# Fitting a helical minibinder to a TRUD domain

How can a binder cover oily side chains without stranding the polar groups beside them? This site on the TRUD domain of tRNA pseudouridine synthase D, from Pseudomonas syringae pv. syringae, mixes phenylalanines and leucines with serines, charged residues and exposed backbone. Burying hydrocarbon is generally favorable, but a polar group that loses its water needs another partner.

Target sequence: GIPNYFGAQRFGYQGGNLGEARDYAARKALPEQRAVRSRLLSTARSYLFNRVLAARVADGSWQKAQVGDLLAFTDSRSFFPAGVDECSDPRLAILDLHPTGPQWGEGPSPAGGATAALENTVADDESVLRDWLVRAGMEHERRILRL

Starting binder, 88 residues: HETSRELFRRYRREFEERGAEAERILDEGDADGLRRAIRRLRRLLGRTEAAAREDDDGDGALERLARAIFQFLRQLVRAFIRLLRAQS

Predicted structure:
């Protein structure tokens, strides 16, 4: 499979959208224009997702479900925790069922085990952006890690 | 234009039919058939979730139906894994 990173276009020319999001986050402010606010919040969530995915690519855990993962079908917004059965056979991809990473929102990671620990560590390392997303009222969502 | 109640009844009936179909396929040990049955139920879940989001006046029936379909799918995924392991 292919790791499902958000591409450079999501972050604007030379990362300008992320820089702008960081500026607003540091000031604890939101853009007045709804379209700008939505775009910058999406940029911040996408960045945190890419950080988590990069960590899982580095440790080799991005393609196979591990206990604690949240799994989603490609075309569904619903997700459920992976148990031992879901992790015992790599053929879950035949069903279009995949491990996910965070689109960050209020509260700690909804995942379990090692997955939650990793996700919370990434979010804590980006606490200014994390707190900004929470203040903006974002709820946790998931994005599949692999294509 | 279908009401929320009419849509719920139609999707619930489809769930009952597709669920029964999936159970028969599982009893027959037909892994490919089960994969296709899971796909059909995934599509129903997607439609039911979308309908639940558009239901401003509902009593949560479509959302509850979506959760029921989701839980059934989770059980079928587990059954599919066990079926594949038994046949390998």
């Amino acid at each position: 499979g292919i790791p499902n990173y958000f591409g450079a276009q999501r972050f604007g020319y030379q990362g300008g959208n992320l820089g702008e999001a960081r500026d607003y986050a540091a000031r604890k402010a939101l853009p007045e224009q709804r379209a700008v606010r939505s775009r910058l919040l999406s940029t911040a969530r996408s960045y945190l997702f890419n950080r988590v995915l990069a960590a899982r690519v580095a440790d080799g855990s991005w393609q196979k479900a591990q206990v604690g993962d949240l799994l989603a079908f490609t075309d569904s917004r619903s997700f459920f925790p992976a148990g031992v059965d879901e992790c015992s056979d790599p053929r879950l991809a035949i069903l279009d069922l995949h491990p996910t990473g965070p689109q960050w929102g209020e509260g700690p990671s909804p995942a379990g085990g090692a997955t939650a620990a990793l996700e919370n560590t990434v979010a804590d390392d980006e606490s200014v952006l994390r707190d900004w997303l929470v203040r903006a009222g974002m709820e946790h969502e998931r994005r599949i890690l692999r294509l | 234009h279908e009401t929320s109640r009419e849509l719920f009844r139609r999707y619930r009936r489809e769930f009952e039919e597709r669920g029964a179909e999936a159970e028969r396929i599982l009893d027959e040990g037909d892994a490919d058939g089960l994969r296709r049955a899971i796909r059909r139920l995934r599509r129903l879940l997607g439609r039911t979730e979308a309908a639940a989001r558009e239901d401003d006046d509902g009593d949560g029936a479509l959302e509850r139906l979506a959760r029921a379909i989701f839980q059934f799918l989770r059980q079928l995924v587990r059954a599919f894994i066990r079926l594949l392991r038994a046949q390998s």

Nothing here has been tested in a laboratory: both the structures and the effects on binding are computed.

The binder starts with helices 2 and 3 against the target. Each design applies one or more swaps to the running best, initially this starting sequence.

## Design 1: L73W, R82Y, L84D

Problem: Are L73W, R82Y and L84D expected to increase affinity?

Solution: No, a decrease is expected. Beforehand, these helix 3 positions touch target F73, pair with target D85 and lean on target R91, respectively. Afterward, the binder cannot be placed reliably. Added bulk or a lost charge pair could be responsible, but no swap is isolated.

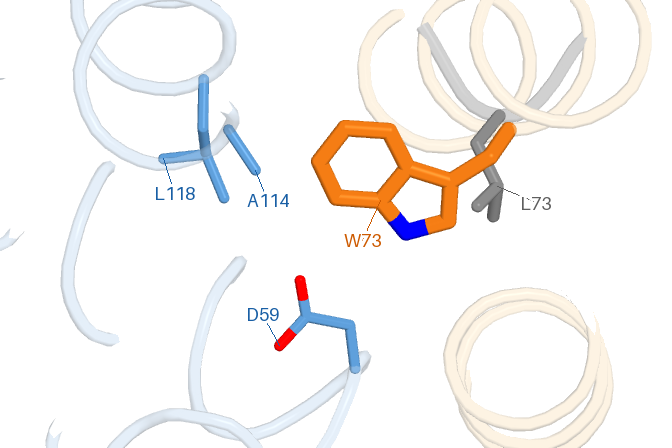
L73W near target D59, A114 and L118, with the old binder overlaid on the new pose, the old side chain gray, the new one orange and target residues blue. Dashes in these pictures mark polar contacts in a single prediction; the description keeps to bonds found in a majority of the models.

## Design 2: R74F

Problem: After R74F, does predicted binding go down?

Solution: No, it stays level, and the swap is not kept. On helix 3, arginine lies against target F80 and P81, whereas phenylalanine reaches only F80. An aromatic partner for that ring seems to offer no net advantage.

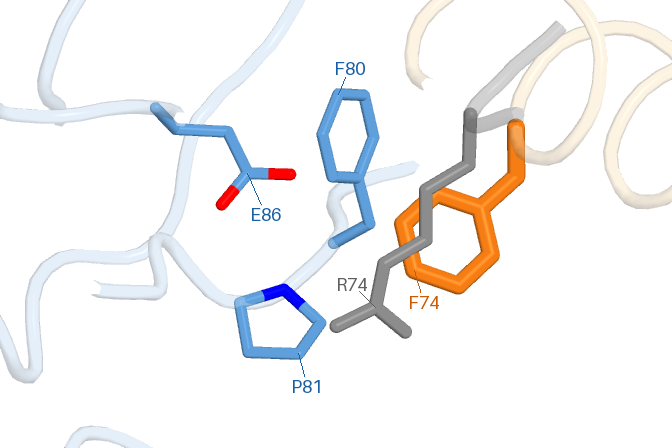
R74F with target F80, P81 and E86.

## Design 3: R35Q

Problem: Does R35Q tighten or loosen the modelled complex?

Solution: Neither; it is about as tight, so R35 stays. This helix 2 arginine rests on target I94 and L95. Glutamine gives up L95 but adds a hydrogen bond to the I94 backbone, apparently an even trade.

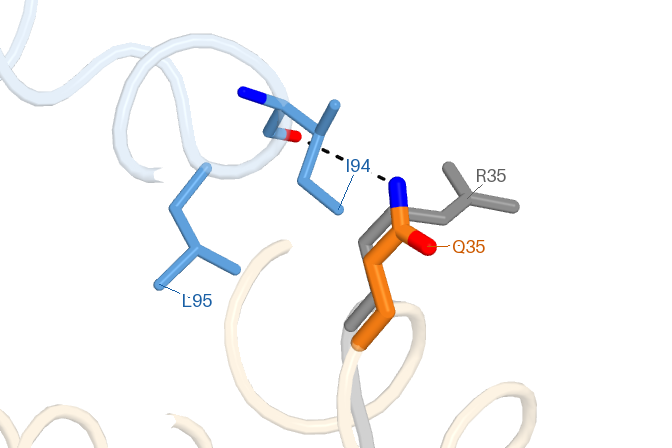
R35Q with target I94 and L95.

## Design 4: F70R, I81V

Problem: Should we expect higher affinity from F70R and I81V?

Solution: No, little change is expected, and neither is kept. On helix 3, binder F70 originally covers target S78, F79 and F80, while I81 meets target L92. The new pose is uncertain, so this tie is weak evidence that either swap is harmless.

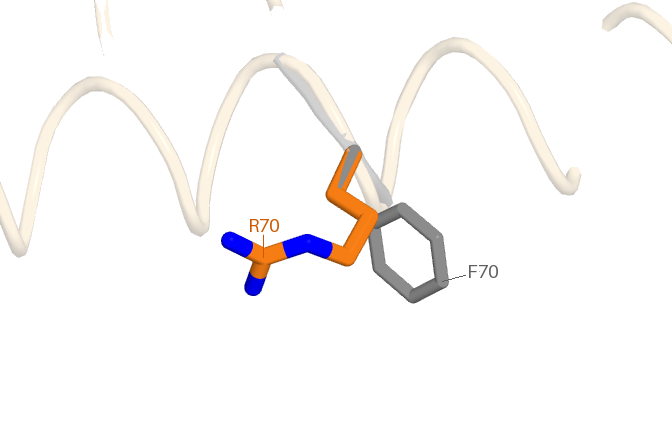
F70R, with the old binder overlaid on the new pose and no target residue near enough to draw.

## Design 5: E23R, R42K, F70N

Problem: Does predicted binding fall with E23R, R42K and F70N?

Solution: No, it rises sharply, making this the running best. On helix 2, K42 preserves arginine's contact with target F73 and salt bridge to D96, but drops its bonds to target D75 and the L95 backbone. On helix 3, N70 trades broad packing over the target loop for contact with S78 and a hydrogen bond to the F79 backbone. A small amide may suit that exposed backbone better than a ring does.

Position 23, on helix 1, has no consistent target contact before or after. Because the swaps arrive together, none can claim the gain alone.

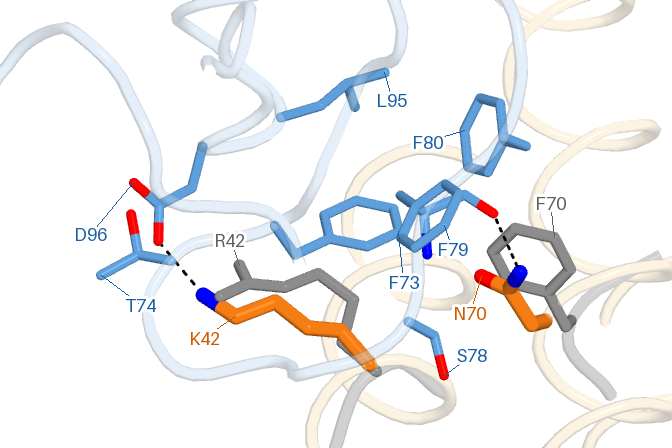
R42K and F70N with target F73, T74, S78, F79, F80, L95 and D96.

## Design 6: R74Q, L84A

Problem: In the model, do R74Q and L84A tighten or loosen the complex?

Solution: They tighten the modelled complex, and both join the running best. Both shorten side chains on helix 3. Q74 keeps target F80 while releasing P81, and A84 touches target R91 as leucine did. Binder F80 and I81 now also reach R91, so the trimming may let the helix settle against it.

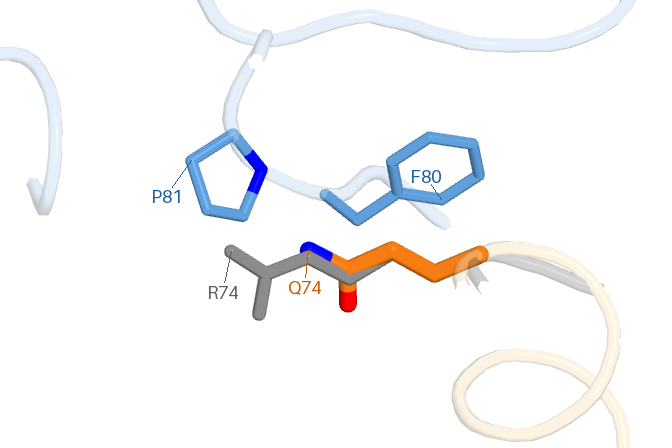
R74Q with target F80 and P81.

## Design 7: L45T, E49Y

Problem: Are L45T and E49Y expected to raise affinity?

Solution: No, a large decrease is expected, and both are discarded. On helix 2 of the running best, L45 touches target S78, while E49 hydrogen-bonds to target S76 and S78 and to the backbone of R77 and S78. Tyrosine probably cannot replace a carboxylate accepting several bonds at once, although there is no dependable new pose to inspect.

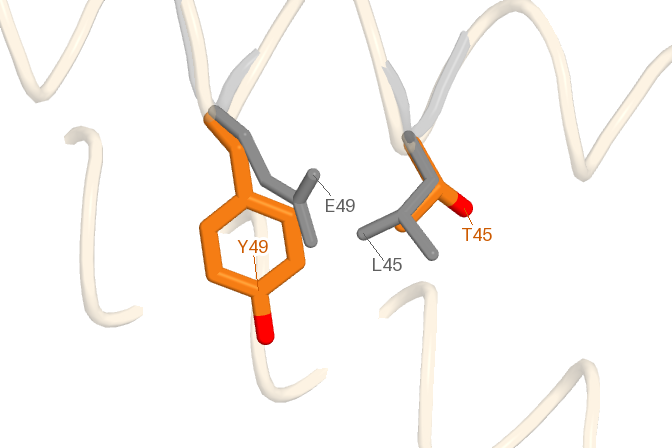
E49Y and L45T, with the old binder overlaid on the new pose and no target residue near enough to draw.

## Design 8: L45T, E49N, I81W

Problem: After L45T, E49N and I81W, does predicted binding decline?

Solution: Yes, steeply, so the running best stands. Asparagine is shorter than glutamate and uncharged, which may undo the bonds to the target's serine loop. Tryptophan adds bulk where binder I81 meets target E86, D89 and R91. The pose is again unresolved, and since both E49 swaps come with L45T, their effects cannot be separated.

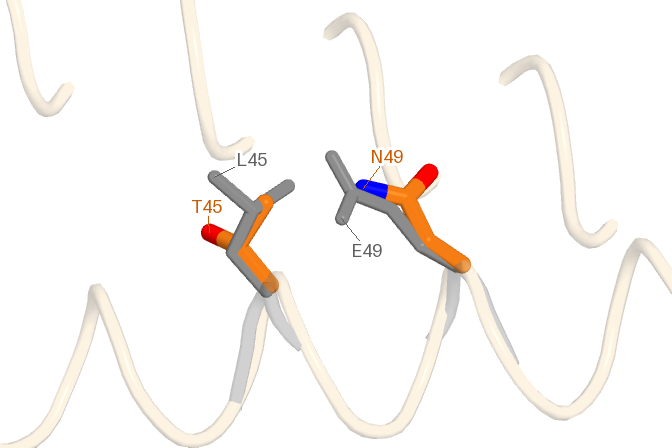
E49N and L45T, with the old binder overlaid on the new pose and no target residue within drawing range.

## Design 9: F80Y

Problem: Does binder F80Y make the computed complex tighter or looser?

Solution: Neither, so phenylalanine stays. Both rings reach from helix 3 to target R91 and L95. The added hydroxyl appears to be tolerated without finding a hydrogen-bond partner on the target.

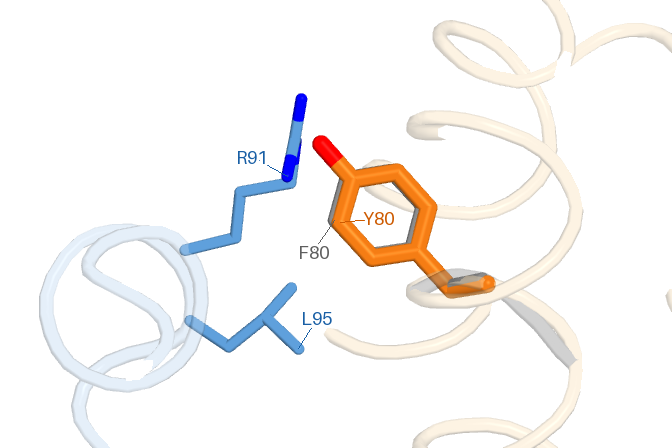
Binder F80Y with target R91 and L95.

## Design 10: L73F

Problem: Is binder L73F expected to improve affinity?

Solution: No, about the same affinity is expected, and leucine remains. The larger helix 3 side chain keeps target F73 and adds target F80. Meanwhile, binder I38 and E49 lose some packing, which may cancel the benefit.

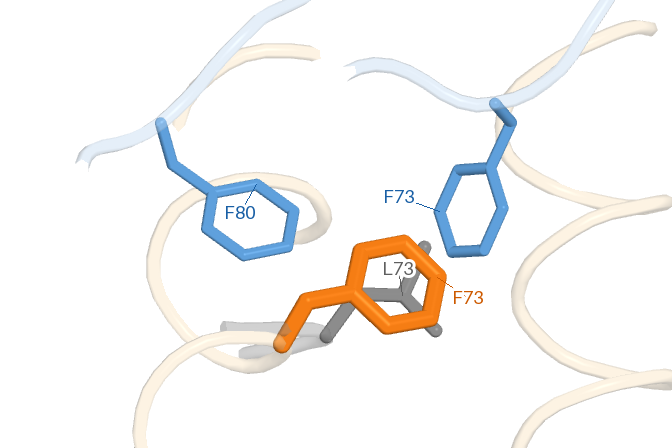
Binder L73F with target F73 and F80.

## Design 11: K42I, Q74Y

Problem: Does predicted binding weaken with K42I and Q74Y?

Solution: Yes, greatly, and neither is retained. Isoleucine still touches target F73 but cannot make lysine's salt bridge to target D96. Tyrosine, like glutamine, rests on target F80. Leaving an acid beside hydrocarbon is a plausible cost, though tyrosine may contribute too.

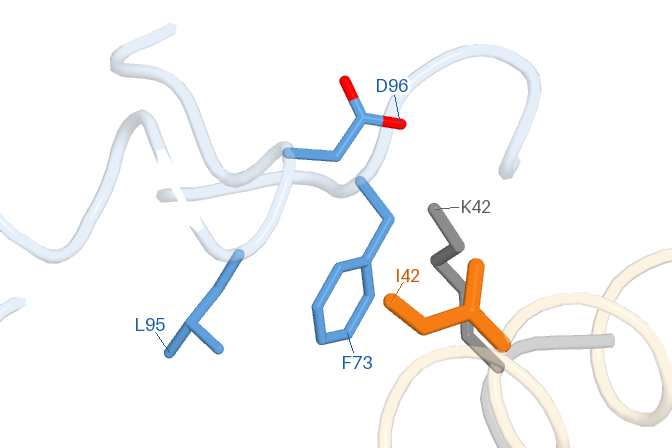
K42I with target F73, L95 and D96.

## Design 12: K42R, Q74Y, A84L

Problem: Do K42R, Q74Y and A84L tighten or loosen the modelled complex?

Solution: They loosen it considerably, and all are dropped. R42 keeps the bridge to target D96 and adds bonds to the T74 and L95 backbone. Y74 gains target P81, and L84 still meets target R91. These contacts do not explain the decline, although binder F80 and I81 both lose R91, hinting that larger residues shift the helix. Q74Y, shared with design 11, is suspect but never tested alone.

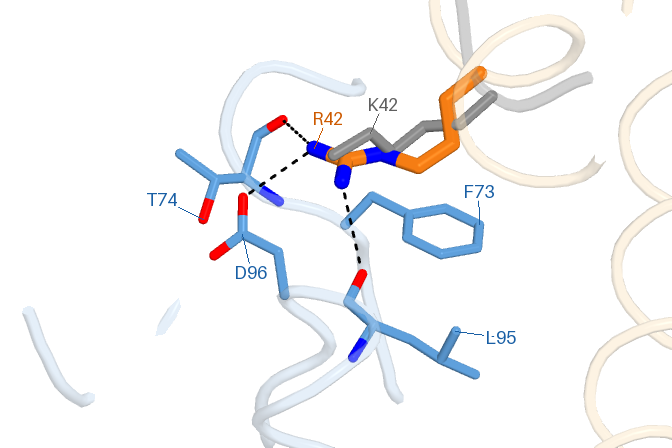
K42R with target F73, T74, L95 and D96.

## Design 13: G46I

Problem: Is G46I expected to increase affinity?

Solution: Yes, an increase is expected, and this becomes the running best. Glycine makes no lasting target contact, whereas isoleucine extends from helix 2 to target D75 and S76. Binder R82 and R85 also gain salt bridges to target D85. The swap probably helps by filling space beside the loop, and replacing flexible glycine may steady the helix.

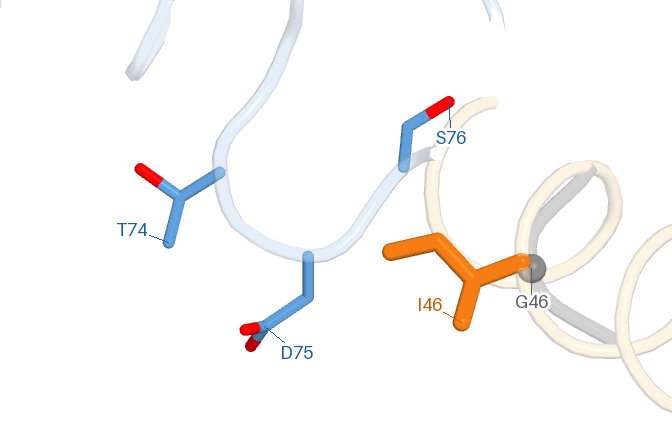
G46I with target T74, D75 and S76.

## Design 14: I81W

Problem: After I81W alone, does predicted binding drop?

Solution: Yes, substantially, so isoleucine stays. It fits against target E86 and D89, whereas with tryptophan the binder adopts another pose, bringing the new residue to target G68, P81, A111 and G112. Despite new hydrogen bonds to the target's P110 and A111 backbone, the move suggests that the original site cannot house so large a ring.

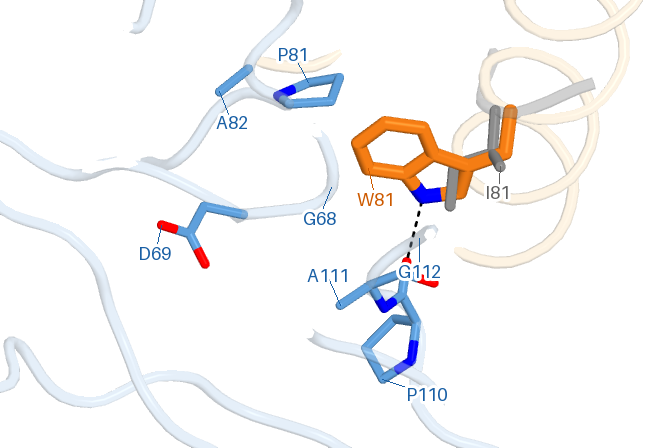
I81W near target G68, P81, P110, A111 and G112, with the old binder overlaid on the new pose.

## Design 15: R35Y, R53E, A84Q

Problem: Is the modelled complex tighter or looser with R35Y, R53E and A84Q?

Solution: It is predicted to be much looser, leaving the running best unchanged. Beforehand, binder R35 touches target L95, A84 touches target R91, and R53 on helix 2 lies against target R77 despite their like charges. Reversing that charge looks attractive on paper, but this combination yields no trustworthy pose, and the cause remains open.

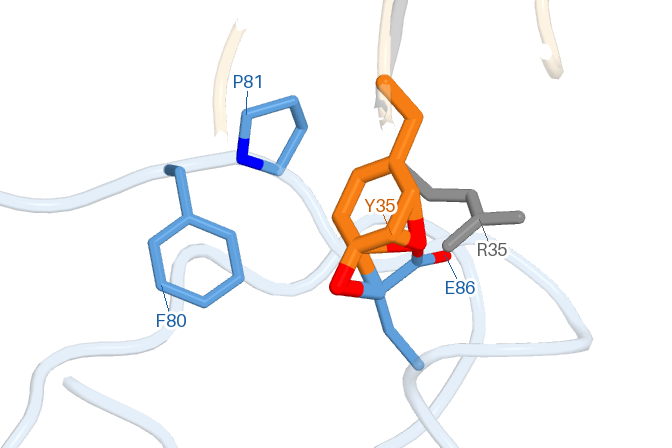
R35Y near target F80, P81 and E86, with the old binder overlaid on the new pose.

## Design 16: V77I

Problem: Should V77I be expected to raise affinity?

Solution: No, a decrease is expected, and valine stays. Both residues reach from helix 3 to target L95 and L97, and isoleucine adds target F80. On helix 2, however, R35, I38 and I46 lose target L95, F73 and D75, respectively. One extra carbon may wedge the neighboring helix away.

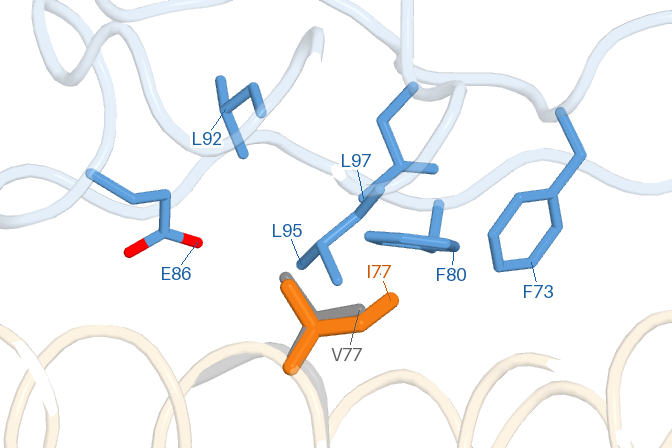
V77I with target F73, F80, E86, L92, L95 and L97.

## What this target wants

The overall best is design 13, which carries E23R, R42K, G46I, F70N, R74Q and L84A and is predicted, with a confident interface, to bind far better than the start.

Final sequence: HETSRELFRRYRREFEERGAEARRILDEGDADGLRRAIRRLKRLLIRTEAAAREDDDGDGALERLARAINQFLQQLVRAFIRLARAQS

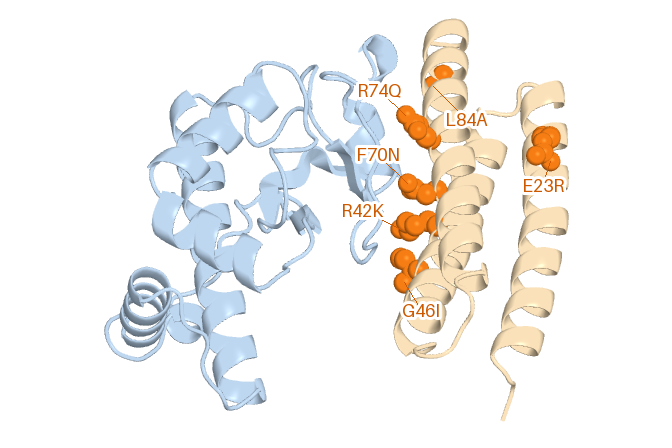
The final complex, with the target pale blue, the binder pale orange and side chains that differ from the start as orange spheres.

The predictions favor a closely fitted hydrophobic center, with binder I38, L73, V77 and F80 covering target F73, L95 and L97. Along the target loop from D75 to F80, they favor isoleucine at binder position 46, the existing L45 and hydrogen-bonding E49, and amides at 70 and 74. Around the edge, binder K42 pairs with target D96, binder R82 and R85 pair with target D85, and small A84 sits against target R91. Support for the choices at 42, 45, 49, 70, 74 and 84 comes from combined swaps.

Aromatic swaps at binder 73 and 80 bring no predicted gain. The predictions argue against extra bulk at 77 and tryptophan at 81 and, less directly, against tyrosine at 74, losing the positive charge at 42, or replacing L45 and E49 together.